# Reading a nanobody interface with a DUF4279 protein

The target is a DUF4279 domain-containing protein from Planococcaceae: MEQTSFYTYIKLAGNDDFPLNEVTARLQIEPTEAWRVGDKVRPNSPLERFYTCWLYKIGPVKSLDVDDVLVPLYERFHSKVDSINALKEQYDLSVRIVVVIEIENGEKPALTIAPTFSQFASSMGAEIDIDLYAYAYSEVSHD

The starting binder is a nanobody, numbered sequentially along its chain: EVQLVESGGGVVQPGGSLRLSCVASRIIVGNSLMAWYRQTPGNQRDWLATIGPQGSTRYADSVKGRFTVSRDNAKNTVYLQMNSLRPEDTALYYCRDLASDYWGQGTLVTVSS

Predicted structure:
């Protein structure tokens, strides 16, 4: 049976040529995904990336509690806010936090953004973008 | 929902100029990596220009020197100034928030004699 799940990521995106290795070094965090302008979107794809991105993802986690991904993200990055803001200023970066919610079988999670998380996002000028998918109820599969 | 609303398209003669506008809601243009694209029927969207949160800009070779991207943070609006327009600039023009992949509905520019 499919279960409701979450994942979240923080994305640092720049127009061109910012040094991904410097971001990693200054944050002391390896990205889970990174690309540069001109990289192929997938192996063998004709599509190329139009911006440079450093991204750190938590999850997916099967859960009804959004804090199972938000708390780990906060714990990883809350001490890095000044470094992130310095990188934003130096390289003209956009910072965004995305929360993806995949609801299964009507199992609706509680979605609470704690004040500490709100302040953390706001301190970086980071919008919290919630991408919610609600799937239809599934029946027992017969295979 | 993020909404990006393009306007300012129209019919113009070759050599003419137009200024396109993209008004955003539910995102802050001044915190975002914003871009312009165009599309002709049956083709993929072509990237034209990008402006970063602090105003750095980058342009496709096909439009360098003719197009200028800018913004007005107080109006939450991104602009594309298009000069020296050519018939091959005829297209549907889109605004996009690159970091979250939101697109506008587009505004039509027709360059014809």
């Amino acid at each position: 049976m499919e279960q409701t799940s979450f994942y979240t990521y923080i994305k640092l995106a720049g127009n061109d040529d910012f040094p991904l290795n410097e971001v990693t070094a200054r944050l002391q965090i390896e990205p889970t995904e990174a690309w540069r302008v001109g990289d192929k979107v997938r192996p063998n794809s004709p599509l190329e990336r139009f911006y440079t991105c450093w991204l750190y993802k938590i999850g997916p986690v099967k859960s009804l509690d959004v804090d199972d991904v938000l708390v780990p993200l906060y714990e990883r990055f809350h001490s890095k806010v000044d470094s992130i803001n310095a990188l934003k200023e130096q390289y003209d970066l956009s910072v965004r936090i995305v929360v993806v919610i995949e609801i299964e079988n009507g199992e609706k999670p509680a979605l609470t953004i704690a004040p500490t998380f709100s302040q953390f996002a706001s301190s970086m000028g980071a919008e919290i973008d919630i991408d919610l998918y609600a799937y239809a109820y599934s029946e027992v599969s017969h295979d | 929902e993020v909404q990006l609303v393009e306007s300012g398209g129209g019919v113009v003669q070759p050599g003419g100029s137009l200024r396109l506008s993209c008004v955003a809601s539910r995102i802050i243009v001044g915190n975002s990596l914003m871009a312009w694209y165009r599309q002709t029927p049956g083709n993929q969207r072509d990237w034209l220009a990008t402006i970063g949160p602090q105003g750095s800009t980058r342009y496709a070779d096909s439009v360098k020197g003719r197009f200028t991207v800018s913004r007005d943070n107080a109006k939450n609006t991104v602009y594309l100034q298009m000069n020296s327009l050519r018939p091959e600039d005829t297209a549907l023009y889109y605004c996009r928030d690159l970091a979250s992949d939101y697109w506008g509905q587009g505004t039509l520019v027709t360059v014809s004699s």

All structures and effects on binding here are computational predictions, not measurements.

## CDR2 and the neighboring loops

The first mutant, I27Y/G52R/L98W, scores far below the starting design. Originally, binder I27 and G52 only graze target E127 and D92, respectively, while L98 in CDR3 rests against target Y51. The mutant has no reliable placement, so its contacts are unknown. All three substitutions add bulk, making crowding plausible, but none can be singled out.

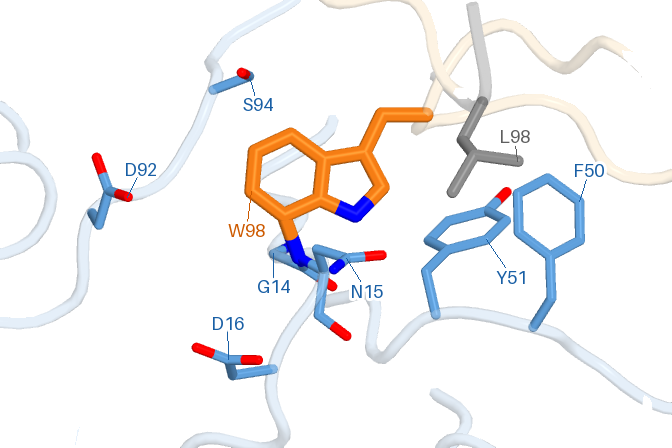
L98W with target G14, N15, D16, F50, Y51, D92 and S94, showing the old side chain in gray, the new in orange and target residues in blue. Only one of the repeated predictions is pictured each time, with dashes for its possible hydrogen bonds; the text counts only contacts that most of the models share.

With Q54L/S56K, predicted binding is reduced. Binder Q54 hydrogen-bonds to the backbone of target K88 and E89, which leucine's side chain cannot do, although it still packs against E89. Binder K56 lies against target D92 without the serine's hydrogen bonds, and neighboring G55 loses its backbone bond to D92 too. The pair seems to loosen CDR2's hold around this aspartate.

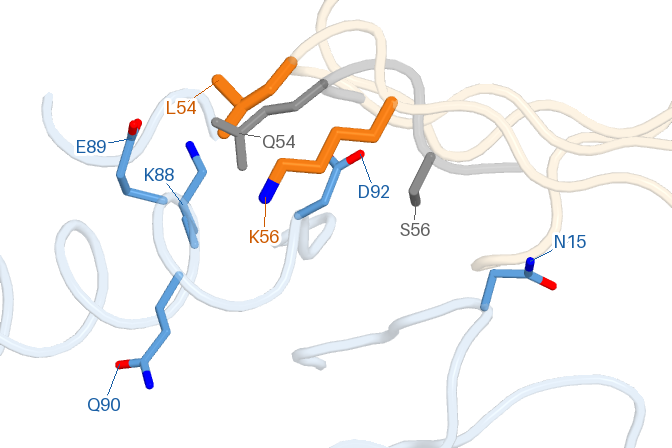
Q54L/S56K with target N15, K88, E89, Q90 and D92.

G52S/R58L/S100G greatly reduces predicted binding. In the starting design, binder R58 hydrogen-bonds to target N15 and the backbone of F50, and binder S100 bonds to target R96. Leucine and glycine lack the polar side chains these bonds require. That may explain the drop, though the mutant's position is too uncertain to check, and G52S could contribute.

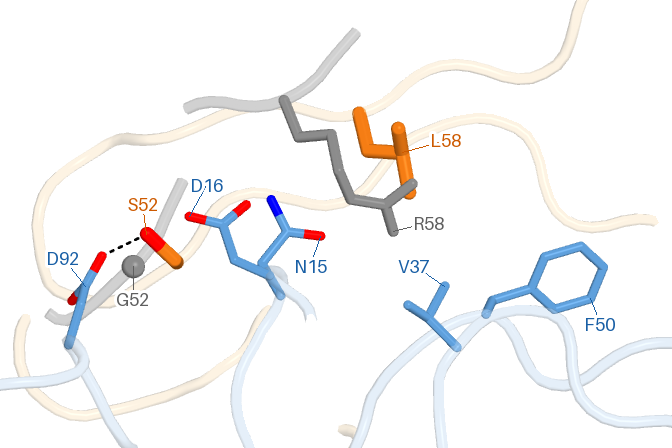
R58L and G52S with target N15, D16, V37, F50 and D92.

P53Y/G55R also scores far below the starting design. Binder P53 sits against target D92, L93 and S94, while the backbone of binder G55 bonds to D92. Proline restricts a backbone and glycine permits unusual angles, so replacing both may distort the CDR2 turn. No dependable complex emerges to confirm this.

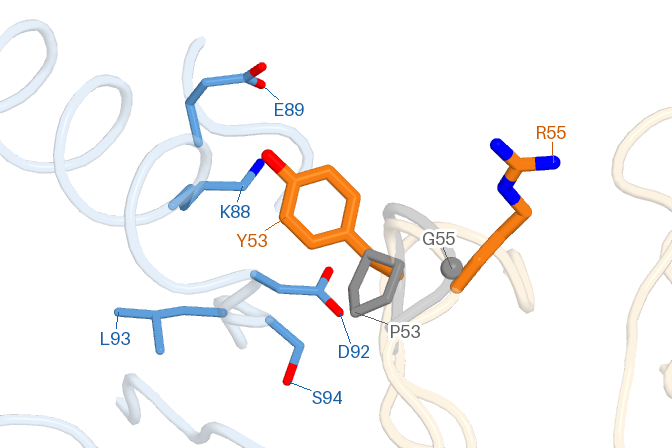
P53Y/G55R beside target K88, E89, D92, L93 and S94.

Predicted binding is sharply reduced for N31A/P53D/A99W. Binder N31 and A99 originally make backbone hydrogen bonds to target S94 and K11, respectively; the new contacts cannot be read with confidence. Aspartate at binder position 53 would bring a negative charge near target D92, and tryptophan may be too large for position 99. Either could matter.

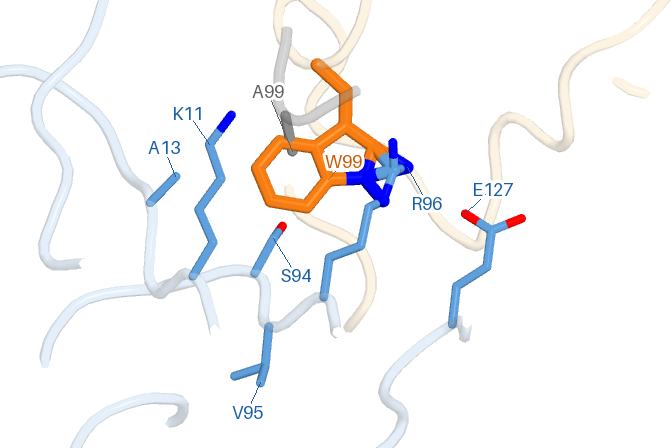
A99W among target K11, A13, S94, V95, R96 and E127.

The mutant I28L/S56G/T57V scores below the starting design. Before the change, binder I28 bonds through its backbone to target E127, S56 bonds to target D92, and T57 merely brushes target N15. Removing the serine hydroxyl is the most obvious chemical loss, but without a trustworthy placement its role remains a guess.

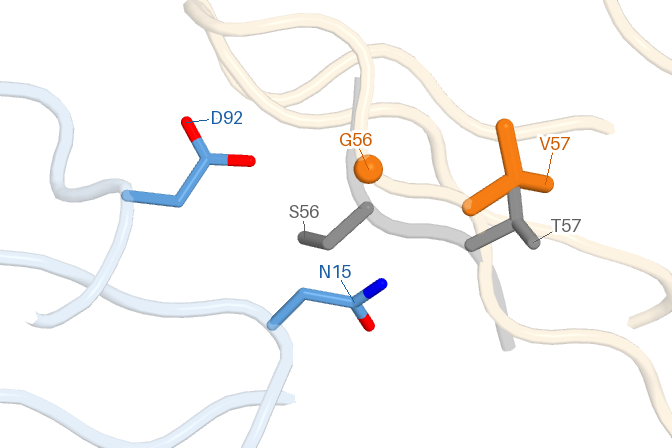
S56G and T57V near target N15 and D92.

R58M/S100A/Y102F falls far below the starting design. Each substitution removes a hydrogen-bonding group from the binder: the guanidinium that reaches target N15 and F50, the serine hydroxyl that meets target R96, and the tyrosine hydroxyl that meets target D129. The mutant finds no convincing fit, suggesting that roughly preserving shape cannot make up for losing these polar groups together.

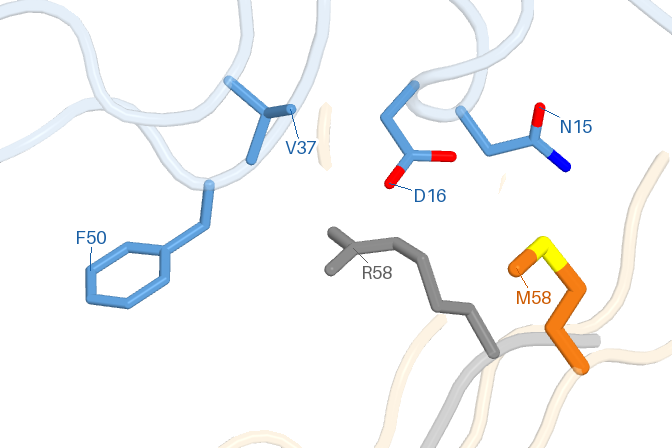
R58M with target N15, D16, V37 and F50.

## Around target D92 and R96

G52A/Q54L scores above the starting design and becomes the running best. Binder A52 packs against target D92, which glycine hardly reached. Binder L54 lies against target E89 and D92 and keeps its backbone bond to D92. Elsewhere, binder N31 loses its bond to target S94, and R58 its bond to the side chain of target N15.

Even acidic residues offer carbon atoms to pack against, and a closer fit may outweigh those losses. Since Q54L also appeared in a lower-scoring pair, it is tempting to credit the alanine, but neither substitution is tested alone.

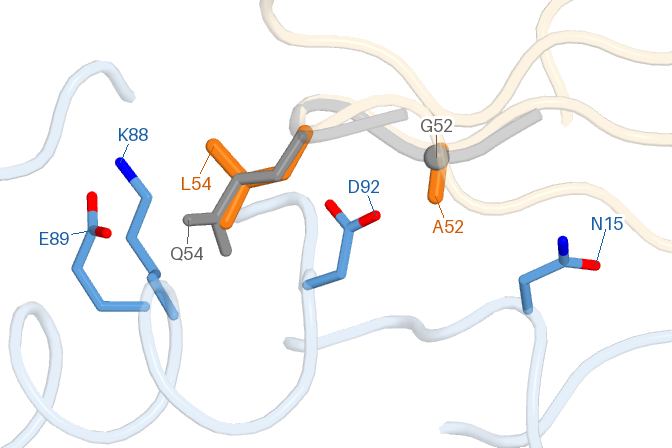
G52A/Q54L with target N15, K88, E89 and D92.

Adding N31L/S56K to this running best reduces predicted binding. Binder L31 packs against target G125, which asparagine only skimmed. Binder K56 retains the backbone bonds to target N15 and D92, but exchanges serine's side-chain hydrogen bond to D92 for packing. In this setting, the added packing apparently does not repay the lost bond.

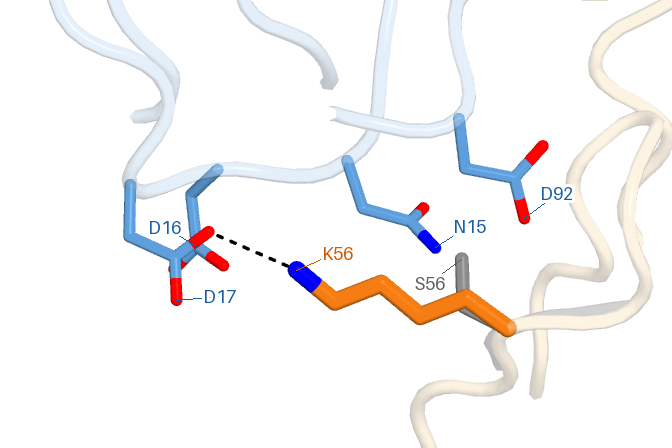
S56K near target N15, D16, D17 and D92.

N31L/S32A/S56K scores far below the running best. It differs from the previous mutant only by S32A, which isolates the further drop. Binder S32 hydrogen-bonds to target R96, whereas alanine has no hydroxyl and scarcely reaches it. Binder L31 now makes a backbone bond to target S94, and K56 a salt bridge to target D16, yet these do not rescue the design. The serine's bond therefore looks important.

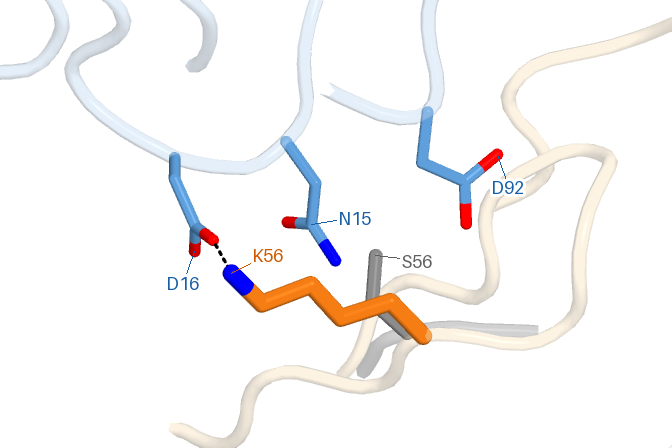
S56K with target N15, D16 and D92.

For S32I/L33Q/P53R, predicted binding is greatly reduced. Besides removing that same hydroxyl, the mutant puts a polar glutamine where binder L33 nestles against target A13, G14, N15 and Y51. It also replaces the compact CDR2 proline with a long, charged arginine. No credible binding arrangement is found, and any of the three could be responsible.

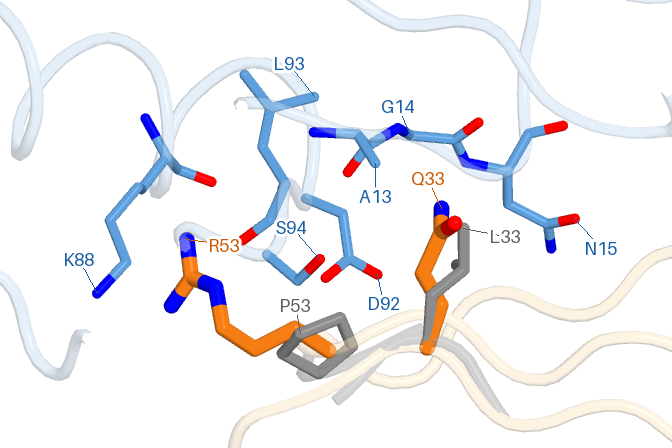
L33Q and P53R, laid onto the earlier design's pose, with target A13, G14, N15, K88, D92, L93 and S94.

## The loops facing the target's strands

A99L/S100G improves predicted binding, and both substitutions join the running best. Binder A99 had been packing against target R96. Leucine extends that packing to target Y51 and S94, and its backbone bonds to target K11. Binder S100 had only a glancing contact with target D129 by this stage, so glycine gives up little.

Binder N31 also regains its backbone bond to target S94, while P53 stops packing on target D92. Leucine plausibly fills space over the target's strands, perhaps helped by glycine's flexibility, although their contributions cannot be separated.

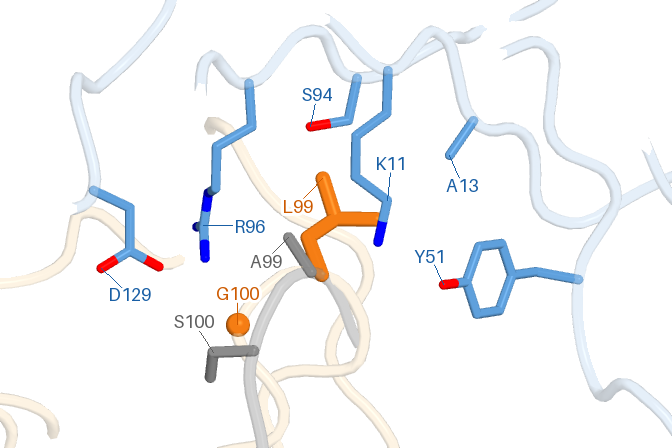
A99L/S100G with target K11, A13, Y51, S94, R96 and D129.

P53H/L54N scores far below the new running best. Binder P53 had packed against target L93 and S94, and L54 against target E89 and D92; their more polar replacements cannot be located reliably. Tyrosine, aspartate, arginine and histidine at position 53 have now all accompanied large drops. This points toward a need for proline, though other substitutions were present each time.

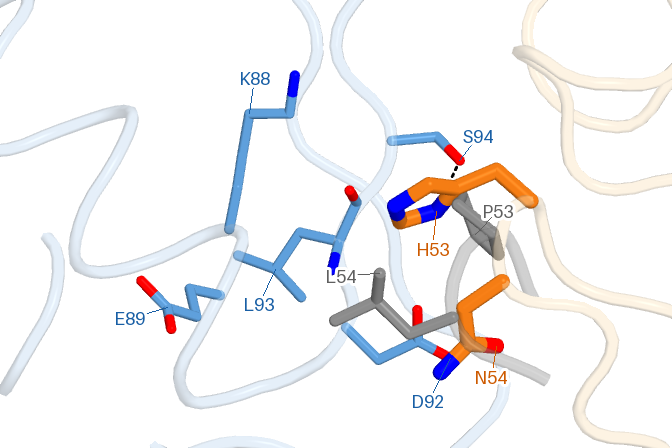
P53H/L54N beside target K88, E89, D92, L93 and S94.

With I27T/I51V, predicted binding is essentially unchanged, and the pair is not kept. Binder positions 27 and 51 make only marginal contact with target E127 and N15, respectively, both before and after. The bond from binder S32 to target R96 disappears, however. The contacts do not explain why that costs so little here, and they caution against attributing the whole S32A effect to that bond.

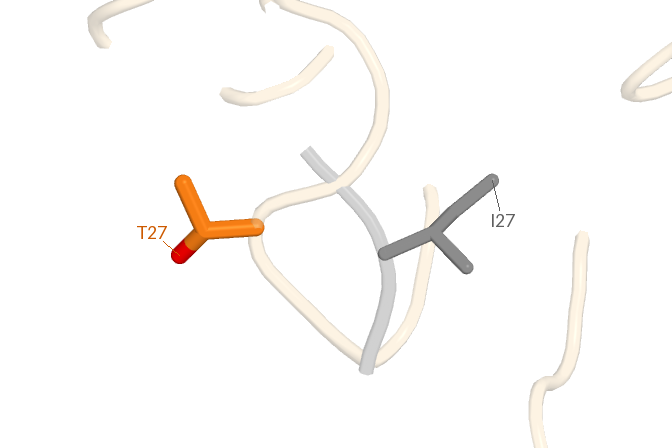
I27T, with the old binder laid onto the new pose and no target residue close enough to draw.

## Target N15, D16 and the surface around R96

N31L/S56K/D101S scores above the running best and replaces it. Binder L31 keeps the backbone bond to target S94 and adds packing on target G125. Binder K56 gives up serine's side-chain bond to target D92 but keeps the backbone bonds to target N15 and D92. It also packs on target D16 and D92, forms a salt bridge with D16, and bonds to the backbone of target Y91. Lysine's length and positive charge seem suited to this acidic patch.

Elsewhere, binder L33 and R58 gain packing on target S94 and N15, while binder L99 and Y102 lose their bonds to target K11 and D129. Recall that N31L/S56K reduced predicted binding earlier. The differences now are D101S and the inherited A99L/S100G. Binder position 101 has no stable target contact with either side chain, so any effect it has is probably indirect, perhaps through loop shape or overall charge.

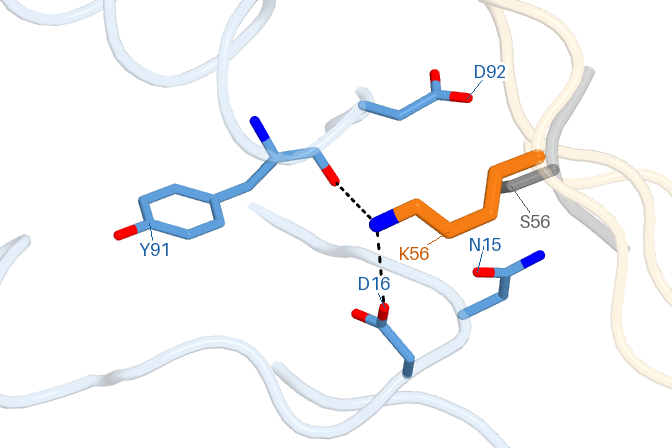
S56K among target N15, D16, Y91 and D92.

L31Y/D97N sharply reduces predicted binding. Binder Y31 makes the same contacts as leucine, but neutral N97 cannot maintain the aspartate's salt bridge with target R96. Binder S32 loses its bond to R96 as well, and a restored bond from binder Y102 to target D129 does not compensate. The contacts implicate D97N, although it is not tested alone.

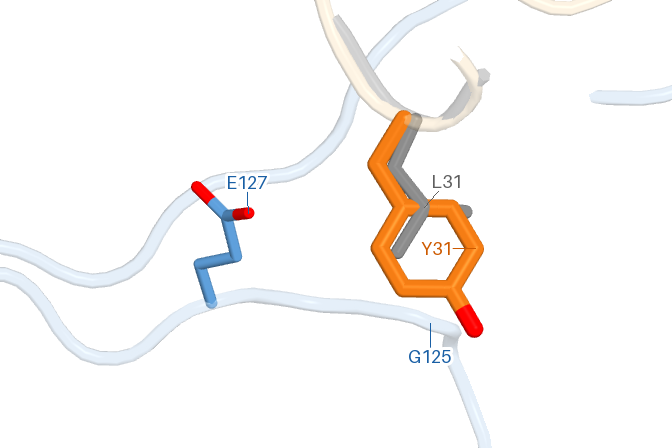
L31Y near target G125 and E127.

A52R/R58L scores far below the running best. Binder A52 fits against target D92, while R58 packs on target N15 and bonds to its backbone. The mutant's placement is unresolved. An arginine near an aspartate might look attractive, but position 52 may have too little room, and leucine at 58 cannot supply the side-chain hydrogen bond.

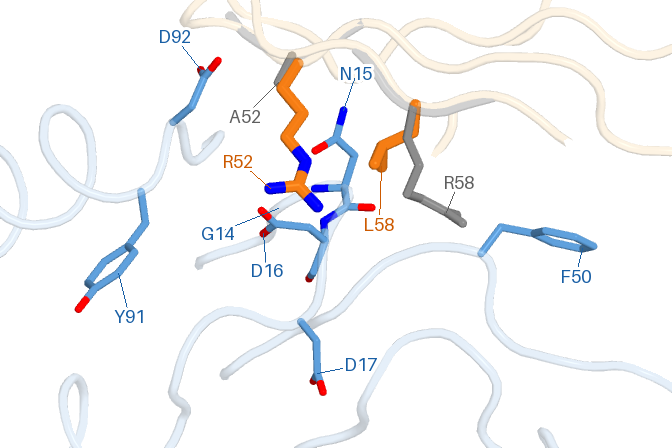
A52R/R58L, laid onto the earlier design's pose, with target G14, N15, D16, D17, F50, Y91 and D92.

Predicted binding is reduced with L31P/R58G. Proline, which lacks a backbone NH, loses the bond to target S94 and the packing on target G125, and glycine leaves target N15 almost untouched. Binder I28 and S32 also lose their bonds to target E127 and R96. Binder L33 shifts its packing from target S94 to N15 and makes a backbone bond to S94, while binder T50 gains a bond to N15. These adjustments may cushion the loss.

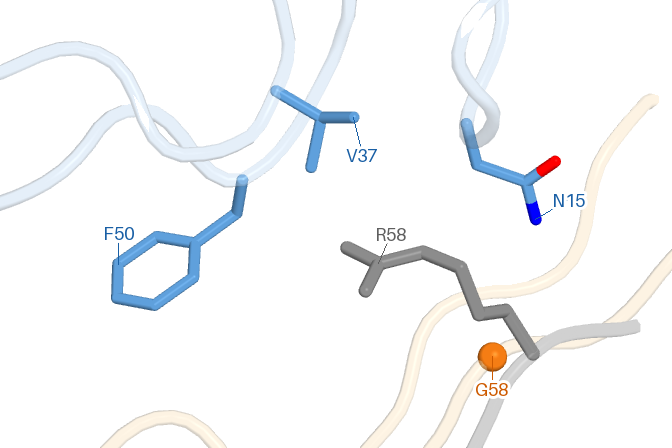
R58G with target N15, V37 and F50.

## The interface as a whole

The overall best design carries N31L/G52A/Q54L/S56K/A99L/S100G/D101S. It scores far above the starting design, and its interface is predicted with confidence.

Its sequence is: EVQLVESGGGVVQPGGSLRLSCVASRIIVGLSLMAWYRQTPGNQRDWLATIAPLGKTRYADSVKGRFTVSRDNAKNTVYLQMNSLRPEDTALYYCRDLLGSYWGQGTLVTVSS

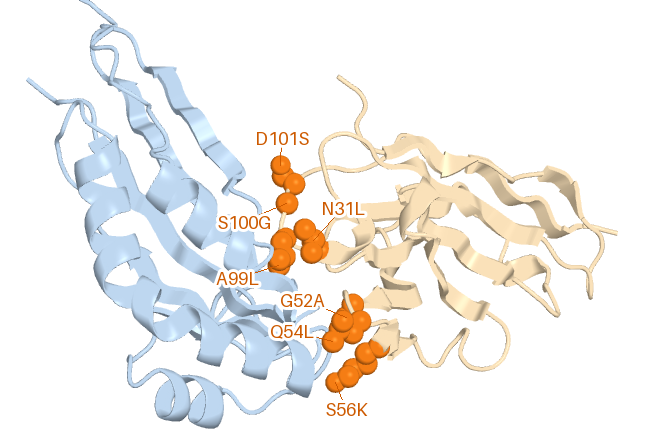
The final complex, with the target in pale blue, the binder in pale orange and side chains that differ from the start as orange spheres.

The predictions favor a binder that surrounds target R96 with complementary chemistry: an aspartate at binder position 97 for the salt bridge, a serine at 32 for hydrogen bonding, and a leucine at 99 for packing. Around target D92, they favor a CDR2 turn with a small alanine at 52, proline at 53, leucine at 54 and glycine at 55, combining close packing with backbone hydrogen bonds. Arginine at binder position 58 supplies a polar partner for target N15.

Lysine at binder position 56, reaching target D16, and leucine at 31, against target G125, are favored only alongside the CDR3 substitutions. The best design also retains nonpolar packing from binder L33 and L98 on target Y51, and from framework Y37 and W47 on target F50, though those two aromatic residues are never varied.

The predictions argue against bulky residues at binder position 52, replacing P53, removing the charge at 97, and stripping the polar groups from 32 or 58. Most of that evidence comes from combined substitutions, so each preference is best judged together with the loops around it.